The target is a bacterial Tox-PL domain-containing protein: MFAGSIRSINRRRGTMNCVNCAVATDAMLAGRPASALLGDYARISILEQIFGAKFSQPCDILSVSQALLAAGTGSRAIVFGARSGDIGHVFNAMNQAGVIRFLDGQTGAAAVLDDFVDFRFLRTG

The starting design is a 63-residue minibinder: MKKTLKEYRKIILKYLRKEFGKSISIKSLKKYIDSDGEPAFFVYVRDKNDPDEDQVLAYSKIN

Co-folded model of the target and the binder:
């Protein structure tokens, strides 16, 4: 059971805080109310420290989906999307009753997947 | 010169209060070393005016 709406994660409208948004979104998906503060870009390696796990090798989005399908209902990940020559982006994925949802707490909506050259993911649950 | 955790906490709290108001307190602060050997911090923040919600800051640019 989610503890809030994806639309409430980034209510301060930060534009450089996707790591904060990803952590807050994961907490919400785990049933804990949370929101993201404003902040500068952070290195994604902090997420490995926070969650005690490593990001995967580069992969396609199907690999992310397959991993969460295999892990079962309620499984969650943070996904890093790499961009050619630009700062990448992090967002969230979860298995909701056999449907893999990609969620972007910074935008408050489904994650847009088509700007990225590849992905890496880190299991949070 | 390496700062103590108490010194980092003071710096981070000053930043938080300047940016987000004086009703802010730190619920928890953890220091990590990132893959480049630099200090990084994860901070759960409480606002007295919204006490049931954790507010999240990953803070990896302290030098």
């Amino acid at each position: 059971m989610f503890a809030g709406s994806i639309r409430s994660i980034n209510r301060r409208r930060g534009t450089m805080n996707c790591v904060n948004c990803a952590v807050a979104t994961d907490a919400m998906l785990a049933g804990r109310p949370a929101s993201a503060l404003l902040g500068d870009y952070a290195r994604i390696s902090i997420l490995e420290q926070i969650f005690g796990a490593k990001f995967s090798q580069p992969c396609d989005i199907l690999s992310v989906s397959q991993a969460l399908l295999a892990a079962g209902t309620g499984s969650r990940a943070i996904v890093f999307g790499a961009r050619s020559g630009d700062i990448g982006h992090v967002f969230n994925a979860m298995n909701q009753a056999g449907v893999i949802r990609f969620l972007d707490g910074q935008t408050g909506a489904a994650a847009v997947l088509d700007d990225f050259v590849d992905f890496r993911f880190l299991r949070t649950g | 010169m390496k700062k103590t955790l108490k010194e980092y906490r003071k710096i981070i709290l000053k930043y938080l209060r300047k940016e987000f108001g004086k009703s802010i307190s730190i619920k928890s602060l953890k220091k990590y070393i990132d893959s480049d050997g630099e200090p990084a911090f994860f901070v759960y923040v409480r606002d007295k005016n919204d006490p049931d919600e954790d507010q999240v800051l990953a803070y990896s640019k302290i030098n």

The binder's third strand forms backbone hydrogen bonds from Asp54, Val56 and Ala58 to target Pro33, Ser35, Leu37 and Asn20. Binder Tyr32 and Phe42 cover a helical surface that includes target Val23, Gln49 and Ile50, while binder Phe20 lies against target Arg12, Leu37 and Leu38. Salt bridges join binder Asp50 and Glu53 to target Arg11, and binder Asp36 to target Arg43. All structures and effects on binding are computed predictions, not measurements.

Each trial mutates the incumbent, the best design up to that point.

## Trial 1: V56L

V56L is predicted to impair binding. In the starting design, Val56 rests against target Val23 and Ala24 while its backbone pairs with Ser35 and Leu37. The variant cannot be placed reliably, so crowding by the longer leucine is only a possible cause.

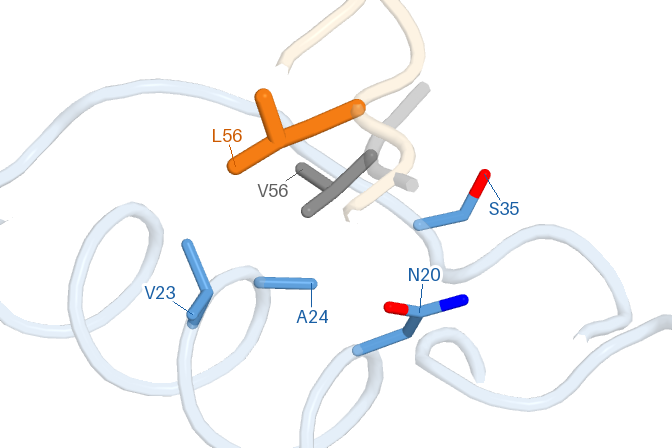
V56L is shown with the old side chain in gray, the new one in orange, and target Asn20, Val23, Ala24 and Ser35 in blue. In every panel, a dashed line is a polar contact in that particular model; the discussion ignores those that don't recur across predictions.

## Trial 2: V56D

V56D comes out behind in the prediction. No dependable binding mode emerges, plausibly because a carboxylate is costly to bury against nonpolar target Val23 and Ala24.

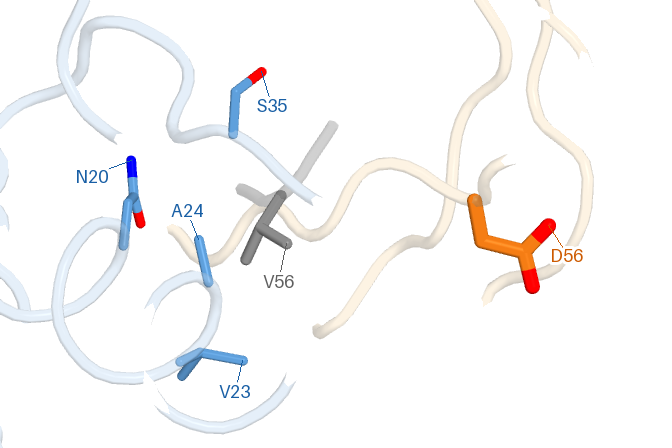
V56D is overlaid on the incumbent's pose beside target Asn20, Val23, Ala24 and Ser35.

## Trial 3: V56S

With V56S, predicted binding is impaired, and the binder's placement is uncertain. Serine offers little nonpolar surface to target Val23 and Ala24. Together, the three substitutions suggest that this site suits a compact, hydrophobic, beta-branched residue.

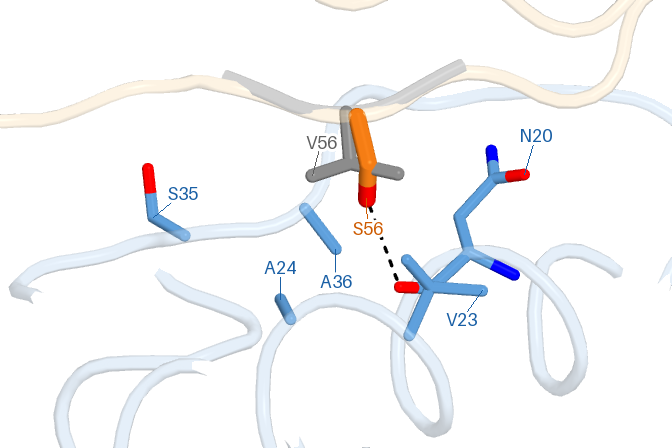
V56S appears with target Asn20, Val23, Ala24, Ser35 and Ala36.

## Trial 4: D47K and Q55E

The pair D47K and Q55E falls behind the starting design in the prediction. Binder Asp47 originally grazes target Arg12, while Gln55 hydrogen-bonds to that arginine and contacts target Leu37. Lysine might repel Arg12, but the variant's geometry is unresolved and the two effects cannot be separated.

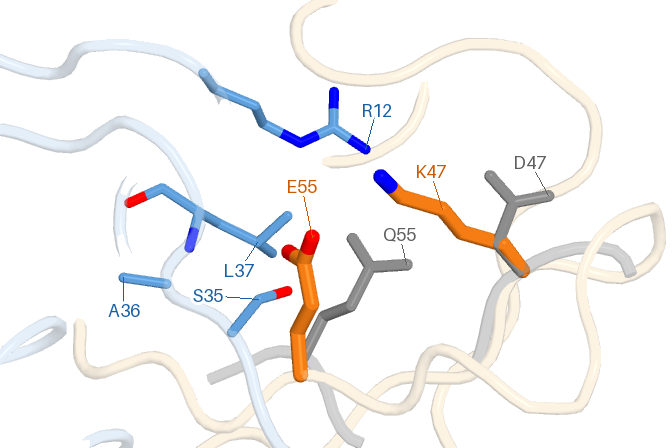
D47K and Q55E are overlaid on the incumbent's pose near target Arg12, Ser35, Ala36 and Leu37.

## Trial 5: L57I

L57I is predicted to improve binding greatly, and the variant becomes the incumbent. Leu57, in the third strand, only brushes target Asn20, Leu37 and Leu38, whereas isoleucine settles against Leu37. Binder Phe42 also gains contact with target Ile46, and binder Val56 with target Asn20. Beta-branched residues favor extended backbones, so isoleucine may help seat the whole strand.

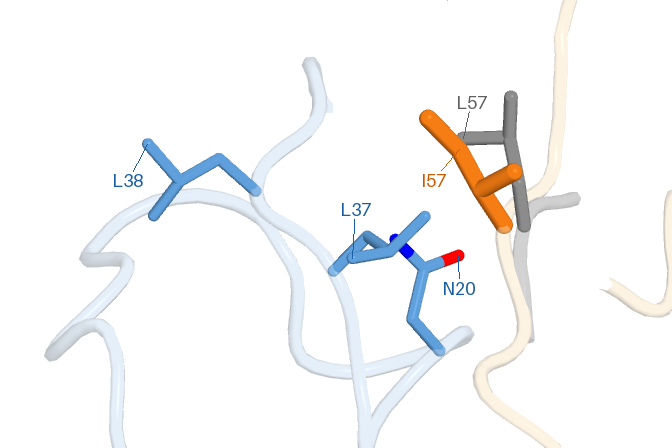
L57I is shown with target Asn20, Leu37 and Leu38.

## Trial 6: D54A

The prediction puts D54A far behind the new incumbent. Asp54 pairs with target Pro33 and Ser35 through its backbone, which alanine could also do, yet the variant has no reliable placement. The contacts do not explain this loss.

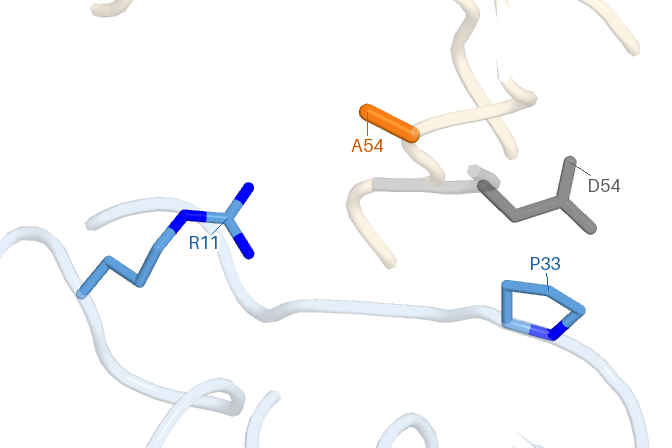
D54A is superimposed on the incumbent's pose beside target Arg11 and Pro33.

## Trial 7: D54S

D54S is predicted to impair binding severely. The complex is again poorly defined, so a small polar group is no substitute. Aspartate may help shape the entry to the third strand, positioning the backbone for pairing.

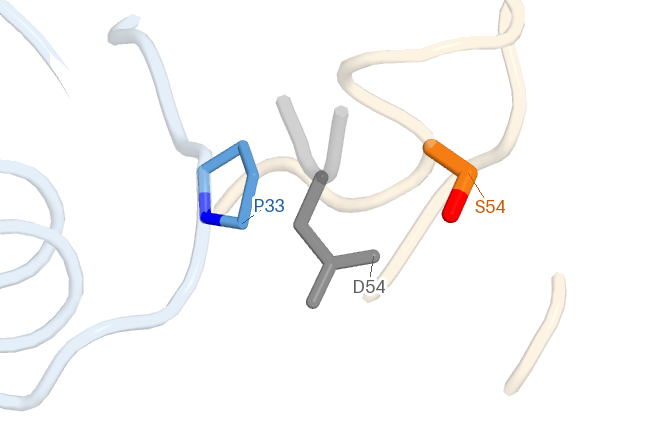
D54S is superimposed on the incumbent's pose next to target Pro33.

## Trial 8: I33N and D54W

Together, I33N and D54W come out far behind in the prediction. Both original residues use backbone hydrogen bonds, first-strand Ile33 to target Gln49 and Asp54 to target Pro33 and Ser35. No trustworthy arrangement results, and neither mutation can be blamed alone.

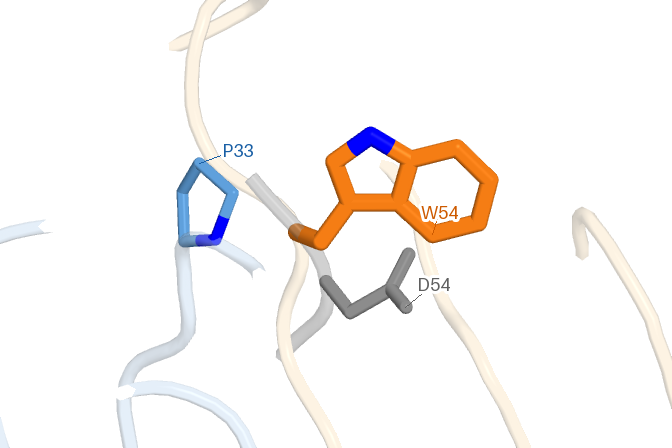
D54W is shown beside target Pro33.

## Trial 9: D34A and A40E

Combining D34A with A40E is predicted to improve binding, and both are carried forward. Second-strand Ala40 scarcely reaches target Ile46, whereas Glu40 forms a salt bridge with target Arg43, already a partner of binder Asp36. First-strand position 34 trades marginal contact with target Ser45 and Gln49 for marginal contact with Arg43. The new bridge is a plausible contributor, although neither mutation is tested alone.

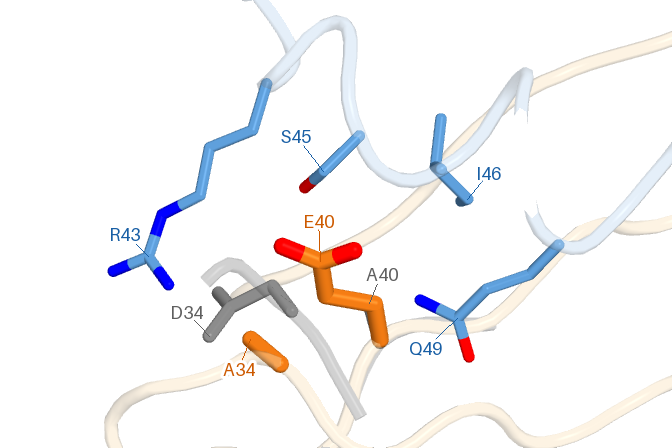
D34A and A40E appear with target Arg43, Ser45, Ile46 and Gln49.

## Trial 10: E53D

E53D strongly impairs predicted binding. From its loop, Glu53 forms a salt bridge with target Arg11, lies against Pro33 and Ala34, and hydrogen-bonds to Ser35. The shorter aspartate keeps only the Arg11 and Ala34 contacts, and a new bridge from binder Asp47 to target Arg12 does not compensate. Charge without reach appears insufficient.

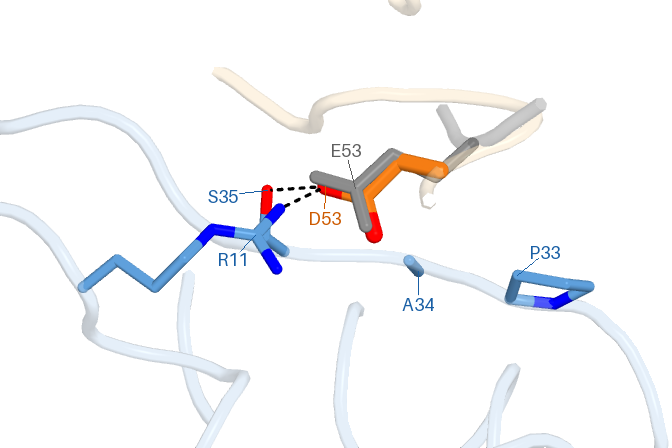
E53D is shown with target Arg11, Pro33, Ala34 and Ser35.

## Trial 11: F20L and D36M

The variant carrying F20L and D36M finishes far behind in the prediction. These loop mutations remove the ring that meets target Arg12, Leu37 and Leu38 and a charge that pairs with target Arg43. Either loss could matter, and the new contacts cannot be assigned with confidence.

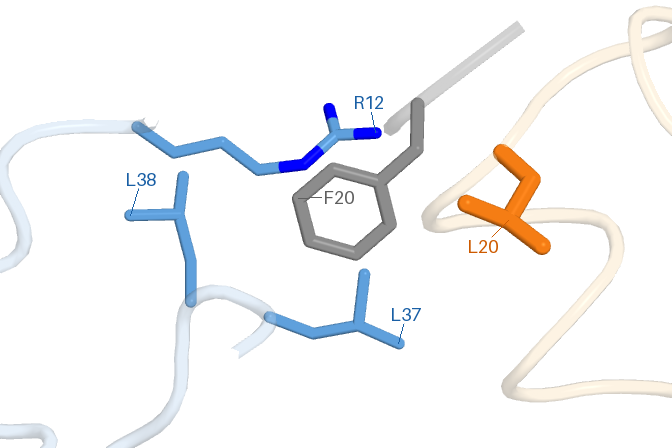
F20L appears beside target Arg12, Leu37 and Leu38.

## Trial 12: E53I and D54H

E53I with D54H is predicted to impair binding greatly. The pair removes Glu53's bridge to target Arg11 and replaces the aspartate whose backbone meets target Pro33 and Ser35. The binder finds no convincing position, and each mutation's share is unknown.

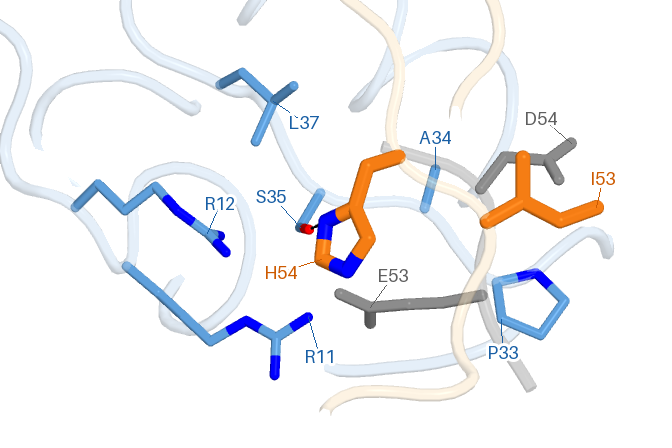
E53I and D54H are shown with target Arg11, Arg12, Pro33, Ala34, Ser35 and Leu37.

## Trial 13: F20Y

F20Y comes out ahead in the prediction and is retained. Tyrosine preserves the ring's contacts with target Arg12, Leu37 and Leu38 and adds a hydrogen bond to the Leu38 backbone. Binder Ile57 also gains contact with target Gly39. The hydroxyl probably anchors the loop at no cost to packing.

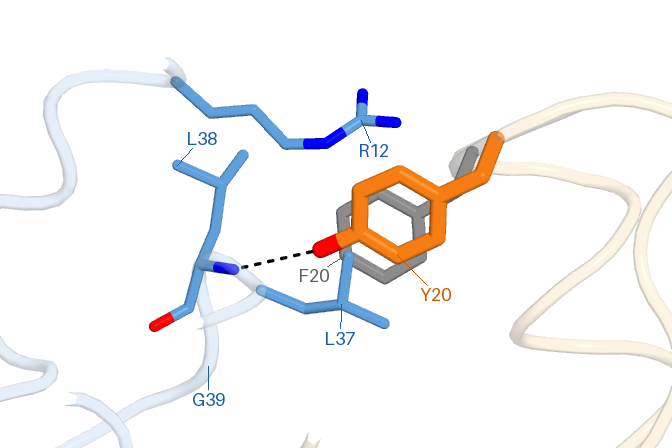
F20Y is shown with target Arg12, Leu37, Leu38 and Gly39.

## Trial 14: Q55I

With Q55I, predicted binding is sharply impaired. In the incumbent, third-strand Gln55 lies against target Leu37, but the variant has no well-defined placement. Isoleucine ordinarily suits both strands and leucine neighbors, so this contact leaves the result unexplained.

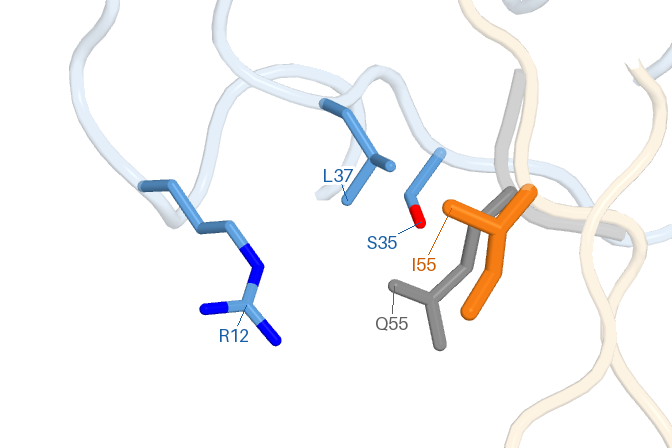
Q55I appears with target Arg12, Ser35 and Leu37.

## Trial 15: F41H

The prediction places F41H far behind the incumbent. Second-strand Phe41 only skims target Ile46, and histidine makes no persistent target contact. So small an interface change hardly accounts for the loss, which may arise within the binder's own fold.

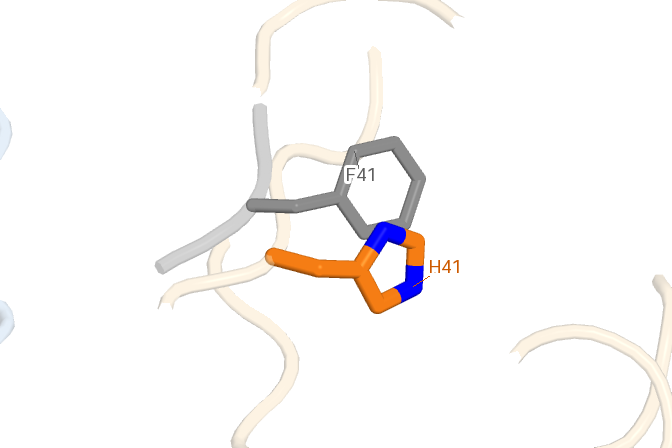
F41H is shown with no target residue near enough to draw.

## Trial 16: E53S

E53S is predicted to impair binding. Serine still touches target Pro33 and hydrogen-bonds to the Ala34 backbone, but gives up the Arg11 salt bridge and the Ser35 hydrogen bond. The new bond may partly offset these losses.

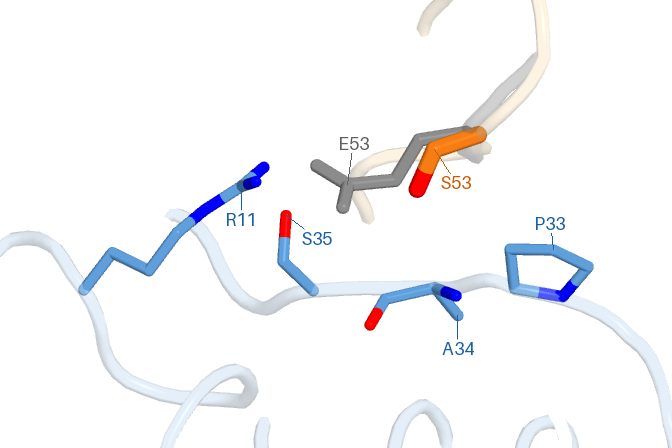
E53S is shown beside target Arg11, Pro33, Ala34 and Ser35.

## Trial 17: E53I

On its own, E53I comes out far behind in the prediction. Isoleucine covers target Pro33, Ala34 and Ser35 without glutamate's polar bonds, and binder Val56 loses contact with target Val23. Packing alone seems inadequate here.

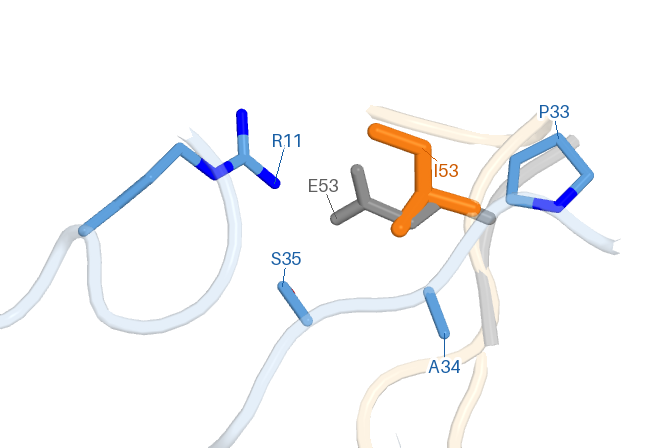
E53I appears beside target Arg11, Pro33, Ala34 and Ser35.

## Best design and target preferences

The best design carries F20Y, D34A, A40E and L57I. It comes out far ahead of the start in the prediction, with a confidently modelled interface.

Its sequence is: MKKTLKEYRKIILKYLRKEYGKSISIKSLKKYIASDGEPEFFVYVRDKNDPDEDQVIAYSKIN

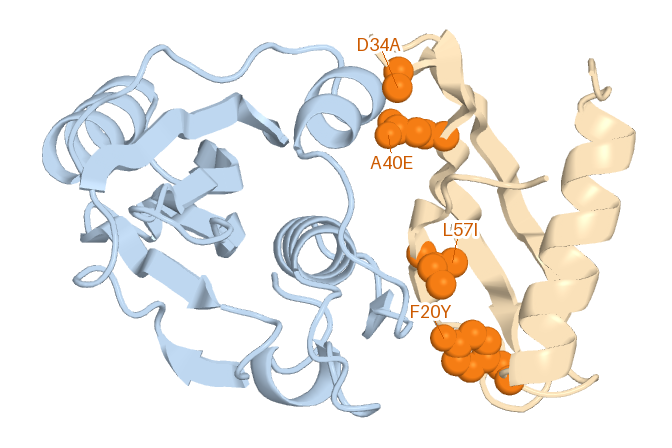
The final complex shows the target in pale blue and the binder in pale orange, with side chains that differ from the start as orange spheres.

The predictions favor a binder strand paired with the target backbone from Pro33 to Leu37, with Asp54 at its entry and beta-branched Val56 and Ile57 along it. They also favor aromatic Tyr20, whose hydroxyl reaches the backbone of target Leu38. Binder Tyr32 and Phe42 cover target Ile46 and Ile50, although neither is varied here.

Acidic side chains suit the target's arginines in these models, with Asp36 and Glu40 facing Arg43, and Asp50 and Glu53 facing Arg11. Binder position 53 appears to need glutamate's length as well as its charge. The predictions disfavor shortening or neutralizing that residue, putting leucine or a polar residue at 56, replacing Asp54, and introducing isoleucine at 55 or histidine at 41.